Side-chain changes in an antibody Fv against a tetratricopeptide repeat protein

The target is a tetratricopeptide repeat protein from a Saprospiraceae bacterium.

Target sequence: MDRVALLTSYLEETPDDPFLHFALAQEYANQQKTEEAIKKYEYLLREHPDYVGTYYHAGQAYEQLDNAERAMEIYNLGINVALRLQDKHSASELEGVKMLLEEKL

Starting Fv, numbered sequentially along each chain: VH: QVQLVQSGAEVKKPGSSVKVSCKASGGTSKYDSVSWVRQAPGQGLEWMGGIFLLKDTTNYAQKFQGRVTITADESTSTAYMELSSLRSEDTAVYYCARDREFNFYLEFWGQGTLVTVSS VL: DIQMTQSPSSLSASVGDRVTITCRASQSIRNDLNWYQQKPGKAPKLLIYAASNLQSGVPSRFSGSGSGTDFTLTISSLQPEDFATYYCQQYVNFPFTFGQGTKVEIK

Here is the predicted structure of the unmutated complex.
């Protein structure tokens, strides 16, 4: 049994669990299935906007697809969410990758 | 910090069973898993099996299927490994290891429990 | 089961040397490979996860590379505290399996 099969079986019982969707997105990204991962990240951005972990990884996935506009938008949204939730670590991490992306443009 | 403390060393006779405990403290999650890994004297690491805590889903290496039982007690944050029908070649240090949140990296390790099987 | 084969089984090197340890899987494991360090009488310690990611708190002289079936752990400048046995481990499928280990001795 692999991680996709395990996570999918757990989602059958708890289909709205943001952690399970995020873990599945991360596994798709690890398998280089970037567009499948993005579908899950976009679900999370829509249905669980306060799941702070999404923003960094979704932005990175869009950078891999050479979509700097969407990546920048997601980093800015994530910084706002992280600051509102008083998550200084996530805000700092997102500010860092935002700056690196700006240097490429 | 997640910390894992295992039960103490044991001396067992062939044909008996041993049950080793692994108590977690610190920032644990229901999305974690616990693996059991053993190491015979002078030998390498051998994964025996593990348990995913969300639904107590177990996986065992085929070599141990039928002799090993891995359980967890959420109320005490303690995982257990029971190995039955002990033989002298089961003499080893038994480690528990915990991954975080479906990562499948064995990031946190217990101190190990020496189990000696001798007549 | 996926077999993991490490090479060499042991090596001896001087402080400051570049050390390379290889790990080969019997089938593709993508990049689902960890590296562990174990010192005598101690539990293993995670060094590298997902083939190339350095675990927090691990010195930057450690690095990992590879994908598919062939993987490498590199210590860029060996230090006295790096005397240990190193293990690779795949986590693509159950059962998880370890390489047999590589013992690094400091001269």
């Amino acid at each position: 049994m692999d991680r996709v099969a395990l996570l999918t079986s757990y989602l059958e019982e708890t289909p709205d669990d943001p952690f399970l969707h995020f873990a599945l997105a991360q596994e798709y990204a690890n398998q280089q299935k970037t567009e499948e991962a993005i579908k899950k990240y976009e679900y999370l951005l829509r249905e669980h906007p306060d799941y702070v972990g999404t923003y960094y990884h979704a932005g990175q996935a869009y950078e891999q697809l050479d979509n700097a506009e969407r990546a920048m938008e997601i980093y800015n949204l994530g910084i706002n969410v992280a600051l509102r939730l008083q998550d200084k670590h996530s805000a700092s991490e997102l500010e860092g990758v935002k700056m690196l992306l700006e240097e490429k443009l | 910090q997640v910390q894992l403390v295992q039960s103490g060393a044991e001396v067992k006779k062939p044909g008996s069973s041993v049950k080793v405990s692994c108590k977690a403290s610190g920032g644990t999650s229901k999305y974690d898993s616990v693996s059991w890994v053993r190491q015979a004297p002078g030998q390498g690491l051998e994964w025996m099996g593990g348990i995913f805590l969300l639904k107590d889903t177990t996986n065992y290496a085929q070599k141990f299927q039928g002799r090993v039982t891995i359980t967890a007690d959420e109320s005490t944050s303690t995982a257990y490994m029971e190995l039955s029908s002990l033989r002298s070649e089961d003499t080893a240090v038994y480690y528990c290891a915990r991954d975080r949140e479906f990562n499948f990296y064995l990031e946190f390790w217990g101190q190990g429990t020496l189990v000696t099987v001798s007549s | 089961d996926i077999q993991m084969t490490q090479s060499p089984s042991s090596l001896s090197a001087s402080v400051g040397d570049r050390v390379t340890i290889t790990c080969r899987a019997s089938q593709s494991i993508r990049n689902d490979l960890n590296w562990y360090q174990q010192k005598p009488g101690k539990a293993p310690k995670l060094l590298i996860y997902a083939a190339s990611n350095l675990q927090s708190g691990v010195p930057s002289r450690f690095s990992g590379s590879g994908s598919g079936t062939d993987f490498t752990l590199t210590i860029s400048s060996l230090q006295p505290e790096d005397f240990a046995t190193y293990y690779c481990q795949q986590y693509v499928n159950f059962p998880f399996t370890f390489g047999q280990g590589t013992k690094v001795e400091i001269k």

All structures and binding outcomes here were predicted by computer, and none has been measured.

The first variant carried heavy-chain F102I, and its predicted binding was worse. In CDR-H3, F102 had packed against target L6, L7, Y10, F19 and L20, and hydrogen-bonded through its backbone to target R3. Isoleucine is also hydrophobic, but it branches close to the backbone and may fit this patch poorly. The variant could not be placed reliably, and the starting Fv remained the working design.

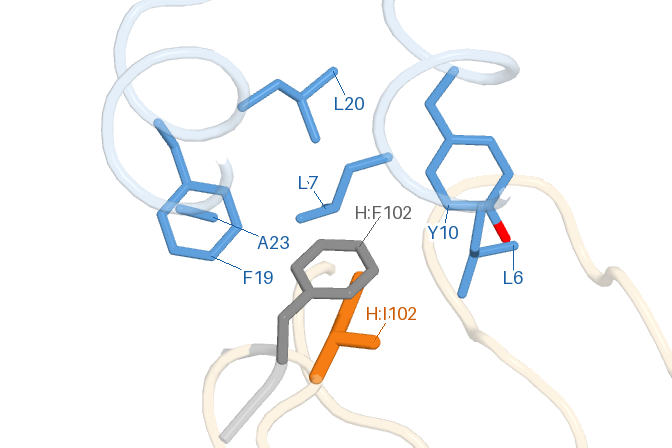
Heavy-chain F102I by target L6, L7, Y10, F19, L20 and A23, with the old side chain gray, the new one orange and target residues blue. Each close-up shows one of several predicted models, with close polar atoms joined by dashes; the discussion ignores those that don't recur across predictions.

Heavy-chain Y31H made the modelled binder hold the target less tightly. This CDR-H1 tyrosine had hydrogen-bonded to target D17 and rested against D17 and F19. The shorter histidine may be unable to do both jobs, although its position was too uncertain to tell. Y31 stayed.

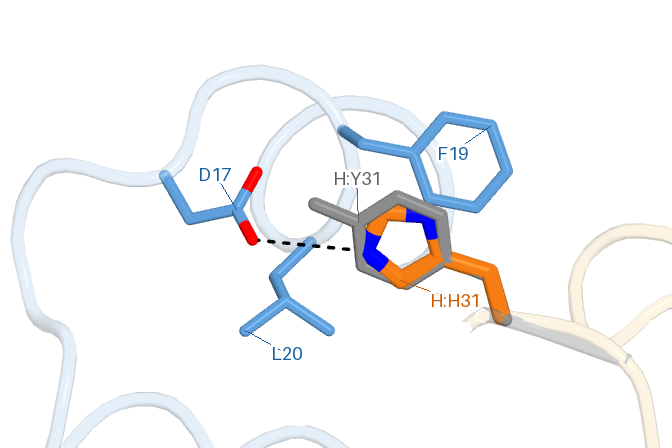
Heavy-chain Y31H beside target D17, F19 and L20.

Light-chain F94H was a predicted gain for binding. Both rings only grazed target M1 from CDR-L3, and a hydrogen bond between light-chain N31 and target N30 disappeared, so the contacts do not explain the result. A more polar ring may suit this spot by the target's N-terminus. H94 entered the working design.

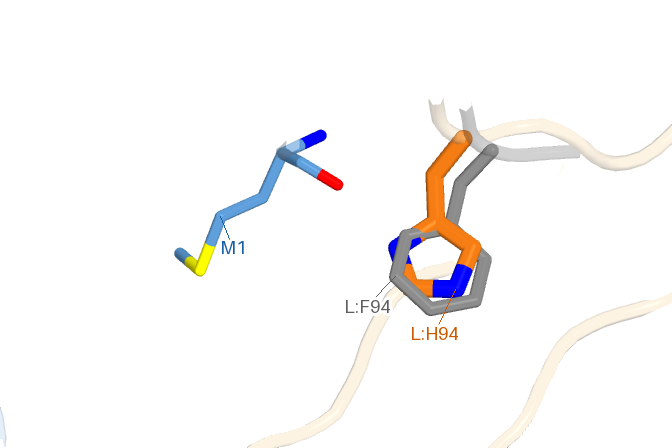
Light-chain F94H near target M1.

With light-chain F96L, the binder ended up with better computed binding. Neither side chain touched the target consistently, but CDR-L3 neighbours gained contacts: the Y91 backbone hydrogen-bonded to target R3, N93 packed on target D2, and H94 formed a backbone-to-backbone hydrogen bond with target M1. Heavy-chain N103 lost its backbone bond to R3. The smaller leucine probably helped indirectly by letting the loop settle against the target, and it was kept.

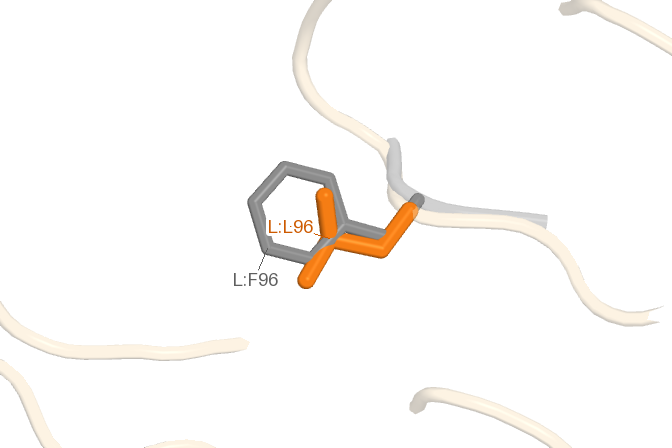
Light-chain F96L, with no target residue close enough to draw.

Light-chain V92L loosened the predicted hold on the target. In CDR-L3, valine had brushed target D2 and R3, whereas leucine brushed only D2, and light-chain D32 lost its hydrogen bond to target N30. The larger side chain may have disturbed its neighbours while adding no useful packing. V92 was retained.

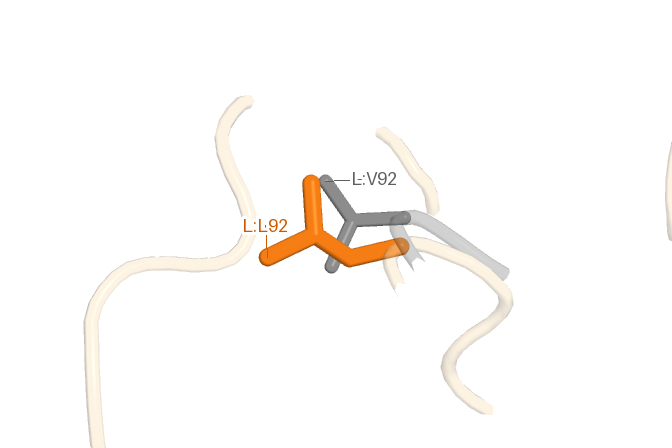
Light-chain V92L, with no target residue within drawing range.

Heavy-chain K55G was a loss for modelled binding. The CDR-H2 lysine had packed on target Y10 and E13 and formed a salt bridge with E13. Glycine, lacking a side chain, barely reached Y10. Light-chain N93 also lost its packing on target D2, and light-chain H94 its bond to target M1. These losses plausibly went uncompensated, and the working design kept K55.

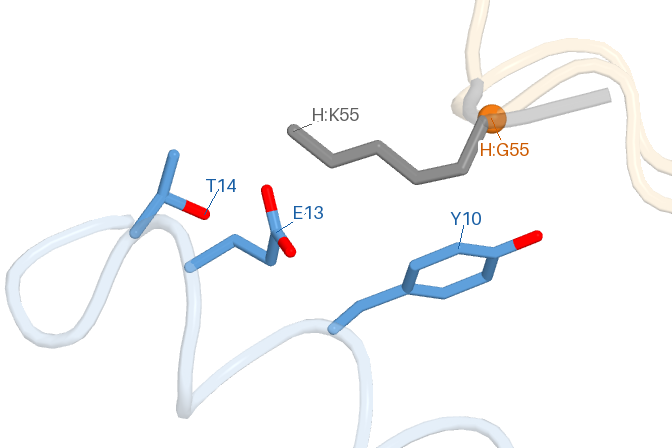
Heavy-chain K55G beside target Y10, E13 and T14.

As for heavy-chain E101K with light-chain V92L, predicted binding ended up far worse. Heavy-chain position 101, in CDR-H3, packed on target F19 with either charge. The leucine repeated its earlier effects, losing touch with target R3 while the bond from light-chain D32 to target N30 broke. The drop was larger than with V92L alone, suggesting an added cost from the charge reversal in this setting, though the contacts did not show why. Neither change was kept.

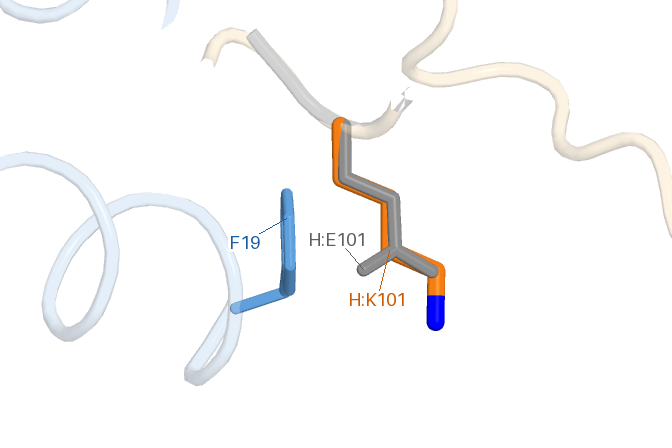
Heavy-chain E101K next to target F19.

Heavy-chain F104Y with light-chain Y91D was predicted to make the binder stick much less tightly. F104, in CDR-H3, had packed on target D2, R3 and L6, while Y91 had packed on R3 and bonded to it through the backbone. The changes added a hydroxyl to one ring and replaced the other with a small acid, perhaps spoiling the packing around R3. No dependable structure emerged, and the blame cannot be divided. Both were discarded.

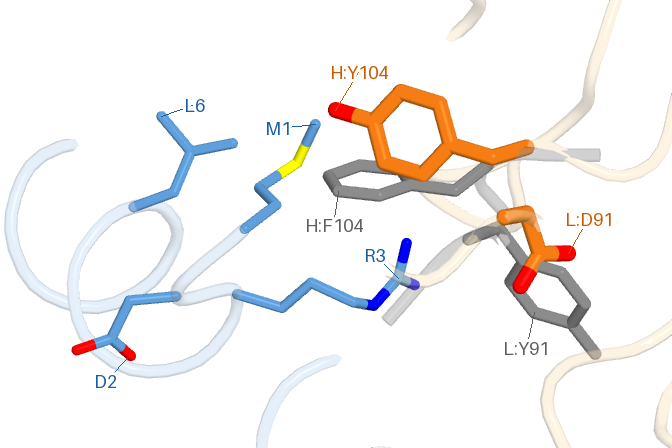
Heavy-chain F104Y and light-chain Y91D around target M1, D2, R3 and L6.

Heavy-chain K55G/F102L was a gain for computed binding. Glycine again gave up the salt bridge to target E13. L102 kept the packing on target L7, Y10 and F19 but let go of L6 and L20. CDR-H2 contacts shifted too: heavy-chain F52 moved from target L6 to Y10 and L20, and heavy-chain L54 from target Y10 to T14. Heavy-chain Y31 lost contact with target L20.

Since K55G alone had hurt the same working design, F102L made the difference here, but it was never tried without the glycine. Leucine is smaller than phenylalanine and branches farther out than isoleucine, which may have allowed a better shared fit with F52. Both changes were carried forward.

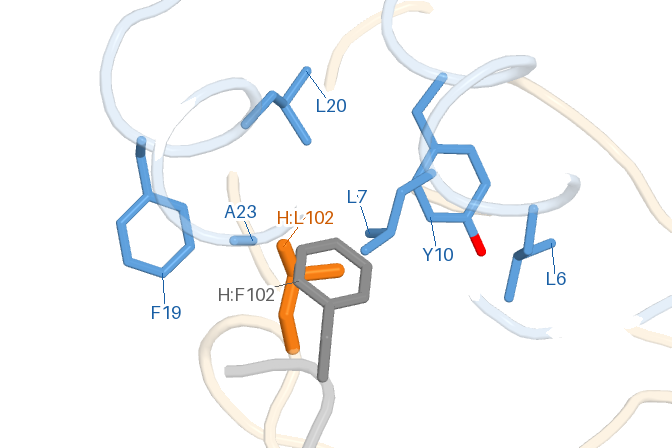
Heavy-chain F102L by target L6, L7, Y10, F19, L20 and A23.

With heavy-chain R100L/E101K, the binder was expected to bind about as well as before. Position 100 in CDR-H3 made no lasting target contact with either residue, and position 101 now only skimmed target F19 with either charge. Such marginal contact may explain the tolerance, though opposing effects could have cancelled. The working design was unchanged.

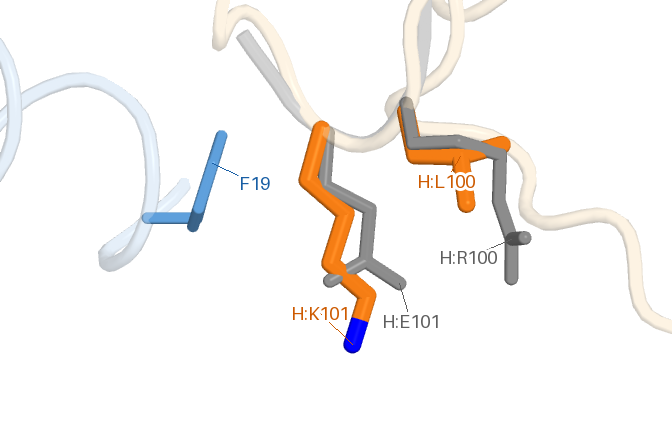
Heavy-chain R100L/E101K near target F19.

Heavy-chain G55F with light-chain R30G greatly weakened the predicted hold. Where glycine had grazed target E13, phenylalanine packed on Y10, E13 and T14, but heavy-chain L54 lost target T14, heavy-chain L102 lost target Y10, and light-chain H94 lost target L6. Removing the CDR-L1 arginine ended its closeness to the like-charged target R3 but sacrificed its salt bridge with target E27. Light-chain D32 regained its bond to target N30, yet now lay near the similarly negative E27. Crowding, poorer charge pairing or both could be responsible, and neither change was adopted.

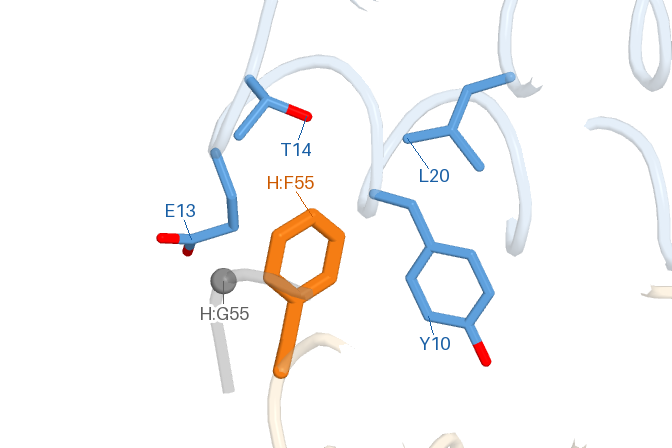
Heavy-chain G55F beside target Y10, E13, T14 and L20.

The reversion light-chain H94F was a large loss for modelled binding. Both residues made the backbone bond to target M1 and packed on target L6. Elsewhere, light-chain Y91 gained packing on target R3, and heavy-chain L102 lost target L7. These shifts hardly account for so large a drop, but histidine had now been favored over phenylalanine in two different backgrounds. H94 stayed.

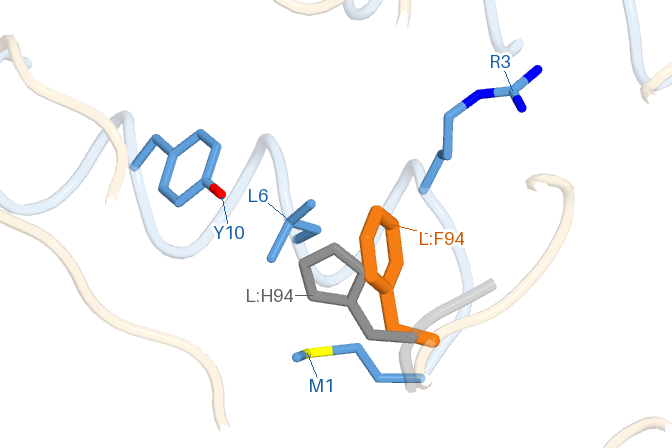
Light-chain H94F near target M1, R3, L6 and Y10.

As for heavy-chain K30R/R100L, the computed binding was far worse. In CDR-H1, arginine formed a salt bridge with target D17 where lysine had made no regular contact. Position 100 still lacked steady contact, and heavy-chain L102 lost its packing on target L7. R100L had been tolerated alongside E101K, which casts suspicion on K30R without isolating it. A new salt bridge did not guarantee a better design, and the pair was dropped.

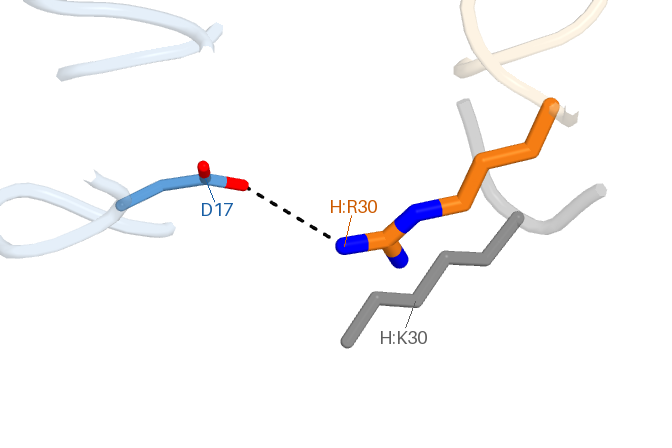
Heavy-chain K30R next to target D17.

Heavy-chain L54R made the binder stick far less tightly in the prediction. The CDR-H2 leucine had packed on target T14 and D17. Arginine might seem a natural partner for that aspartate, but its long, charged side chain may not fit where a compact hydrophobic one did. The variant's placement was too uncertain to confirm this, and L54 remained.

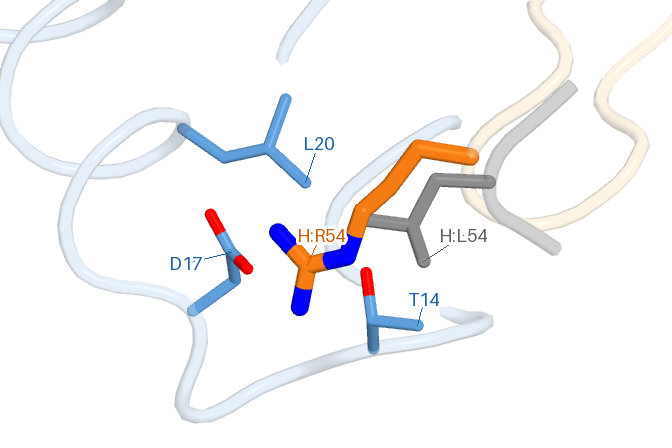
Heavy-chain L54R, laid onto the earlier design's pose, near target T14, D17 and L20.

Heavy-chain F52Y was a large predicted loss for binding. Phenylalanine had packed on target Y10 and L20, whereas tyrosine lay against M1 and L6. Heavy-chain L54 traded target T14 for packing and a backbone hydrogen bond with Y10, heavy-chain T57 lost target Y10, and heavy-chain Y31 traded packing on target D17 for L20. The added hydroxyl probably suited the original hydrophobic site poorly and forced a rearrangement. F52 was retained.

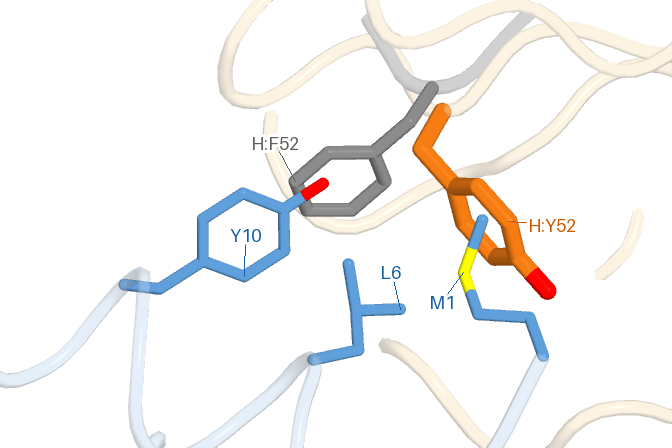
Heavy-chain F52Y, with the old binder laid onto the new pose, near target M1, L6 and Y10.

The best design overall combined heavy-chain K55G/F102L with light-chain F94H/F96L. It was predicted to bind far better than the starting Fv, with moderate confidence in the modelled interface.

Final sequence: VH: QVQLVQSGAEVKKPGSSVKVSCKASGGTSKYDSVSWVRQAPGQGLEWMGGIFLLGDTTNYAQKFQGRVTITADESTSTAYMELSSLRSEDTAVYYCARDRELNFYLEFWGQGTLVTVSS VL: DIQMTQSPSSLSASVGDRVTITCRASQSIRNDLNWYQQKPGKAPKLLIYAASNLQSGVPSRFSGSGSGTDFTLTISSLQPEDFATYYCQQYVNHPLTFGQGTKVEIK

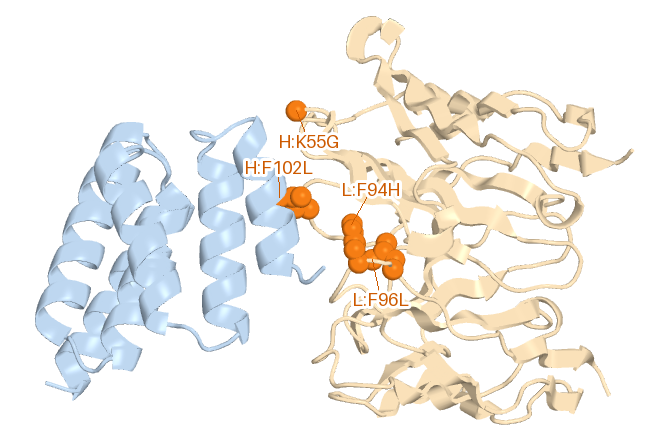
The final complex, with the target pale blue, the binder pale orange and side chains that differ from the start as orange spheres.

Against this target, the predictions favor well-fitted hydrophobic side chains on the helical surface around target L6, L7, Y10, F19 and L20. The heavy chain supplies these through F52, F104 and L102, the last supported only in combination with G55. Heavy-chain T57 adds packing on target S9 and Y10. At the loop holding target T14 and D17, the preference is for a compact hydrophobe at heavy-chain 54 and a hydrogen-bonding tyrosine at heavy-chain 31.

On the light chain, the models favor a CDR-L3 that lies against target M1, D2 and R3, with Y91, N93 and H94 making the contacts, valine at 92 and leucine at 96. Light-chain R30 and D32 provide salt bridges to target E27 and R3, respectively, though neither was changed alone.

The predictions argue against heavy-chain F102I, Y31H, F52Y and L54R, against K55G by itself, and against leucine at light-chain 92 or phenylalanine at light-chain 94. They also discourage adding bulk or charge merely to make a new contact, since variants that gained one often gave up packing elsewhere.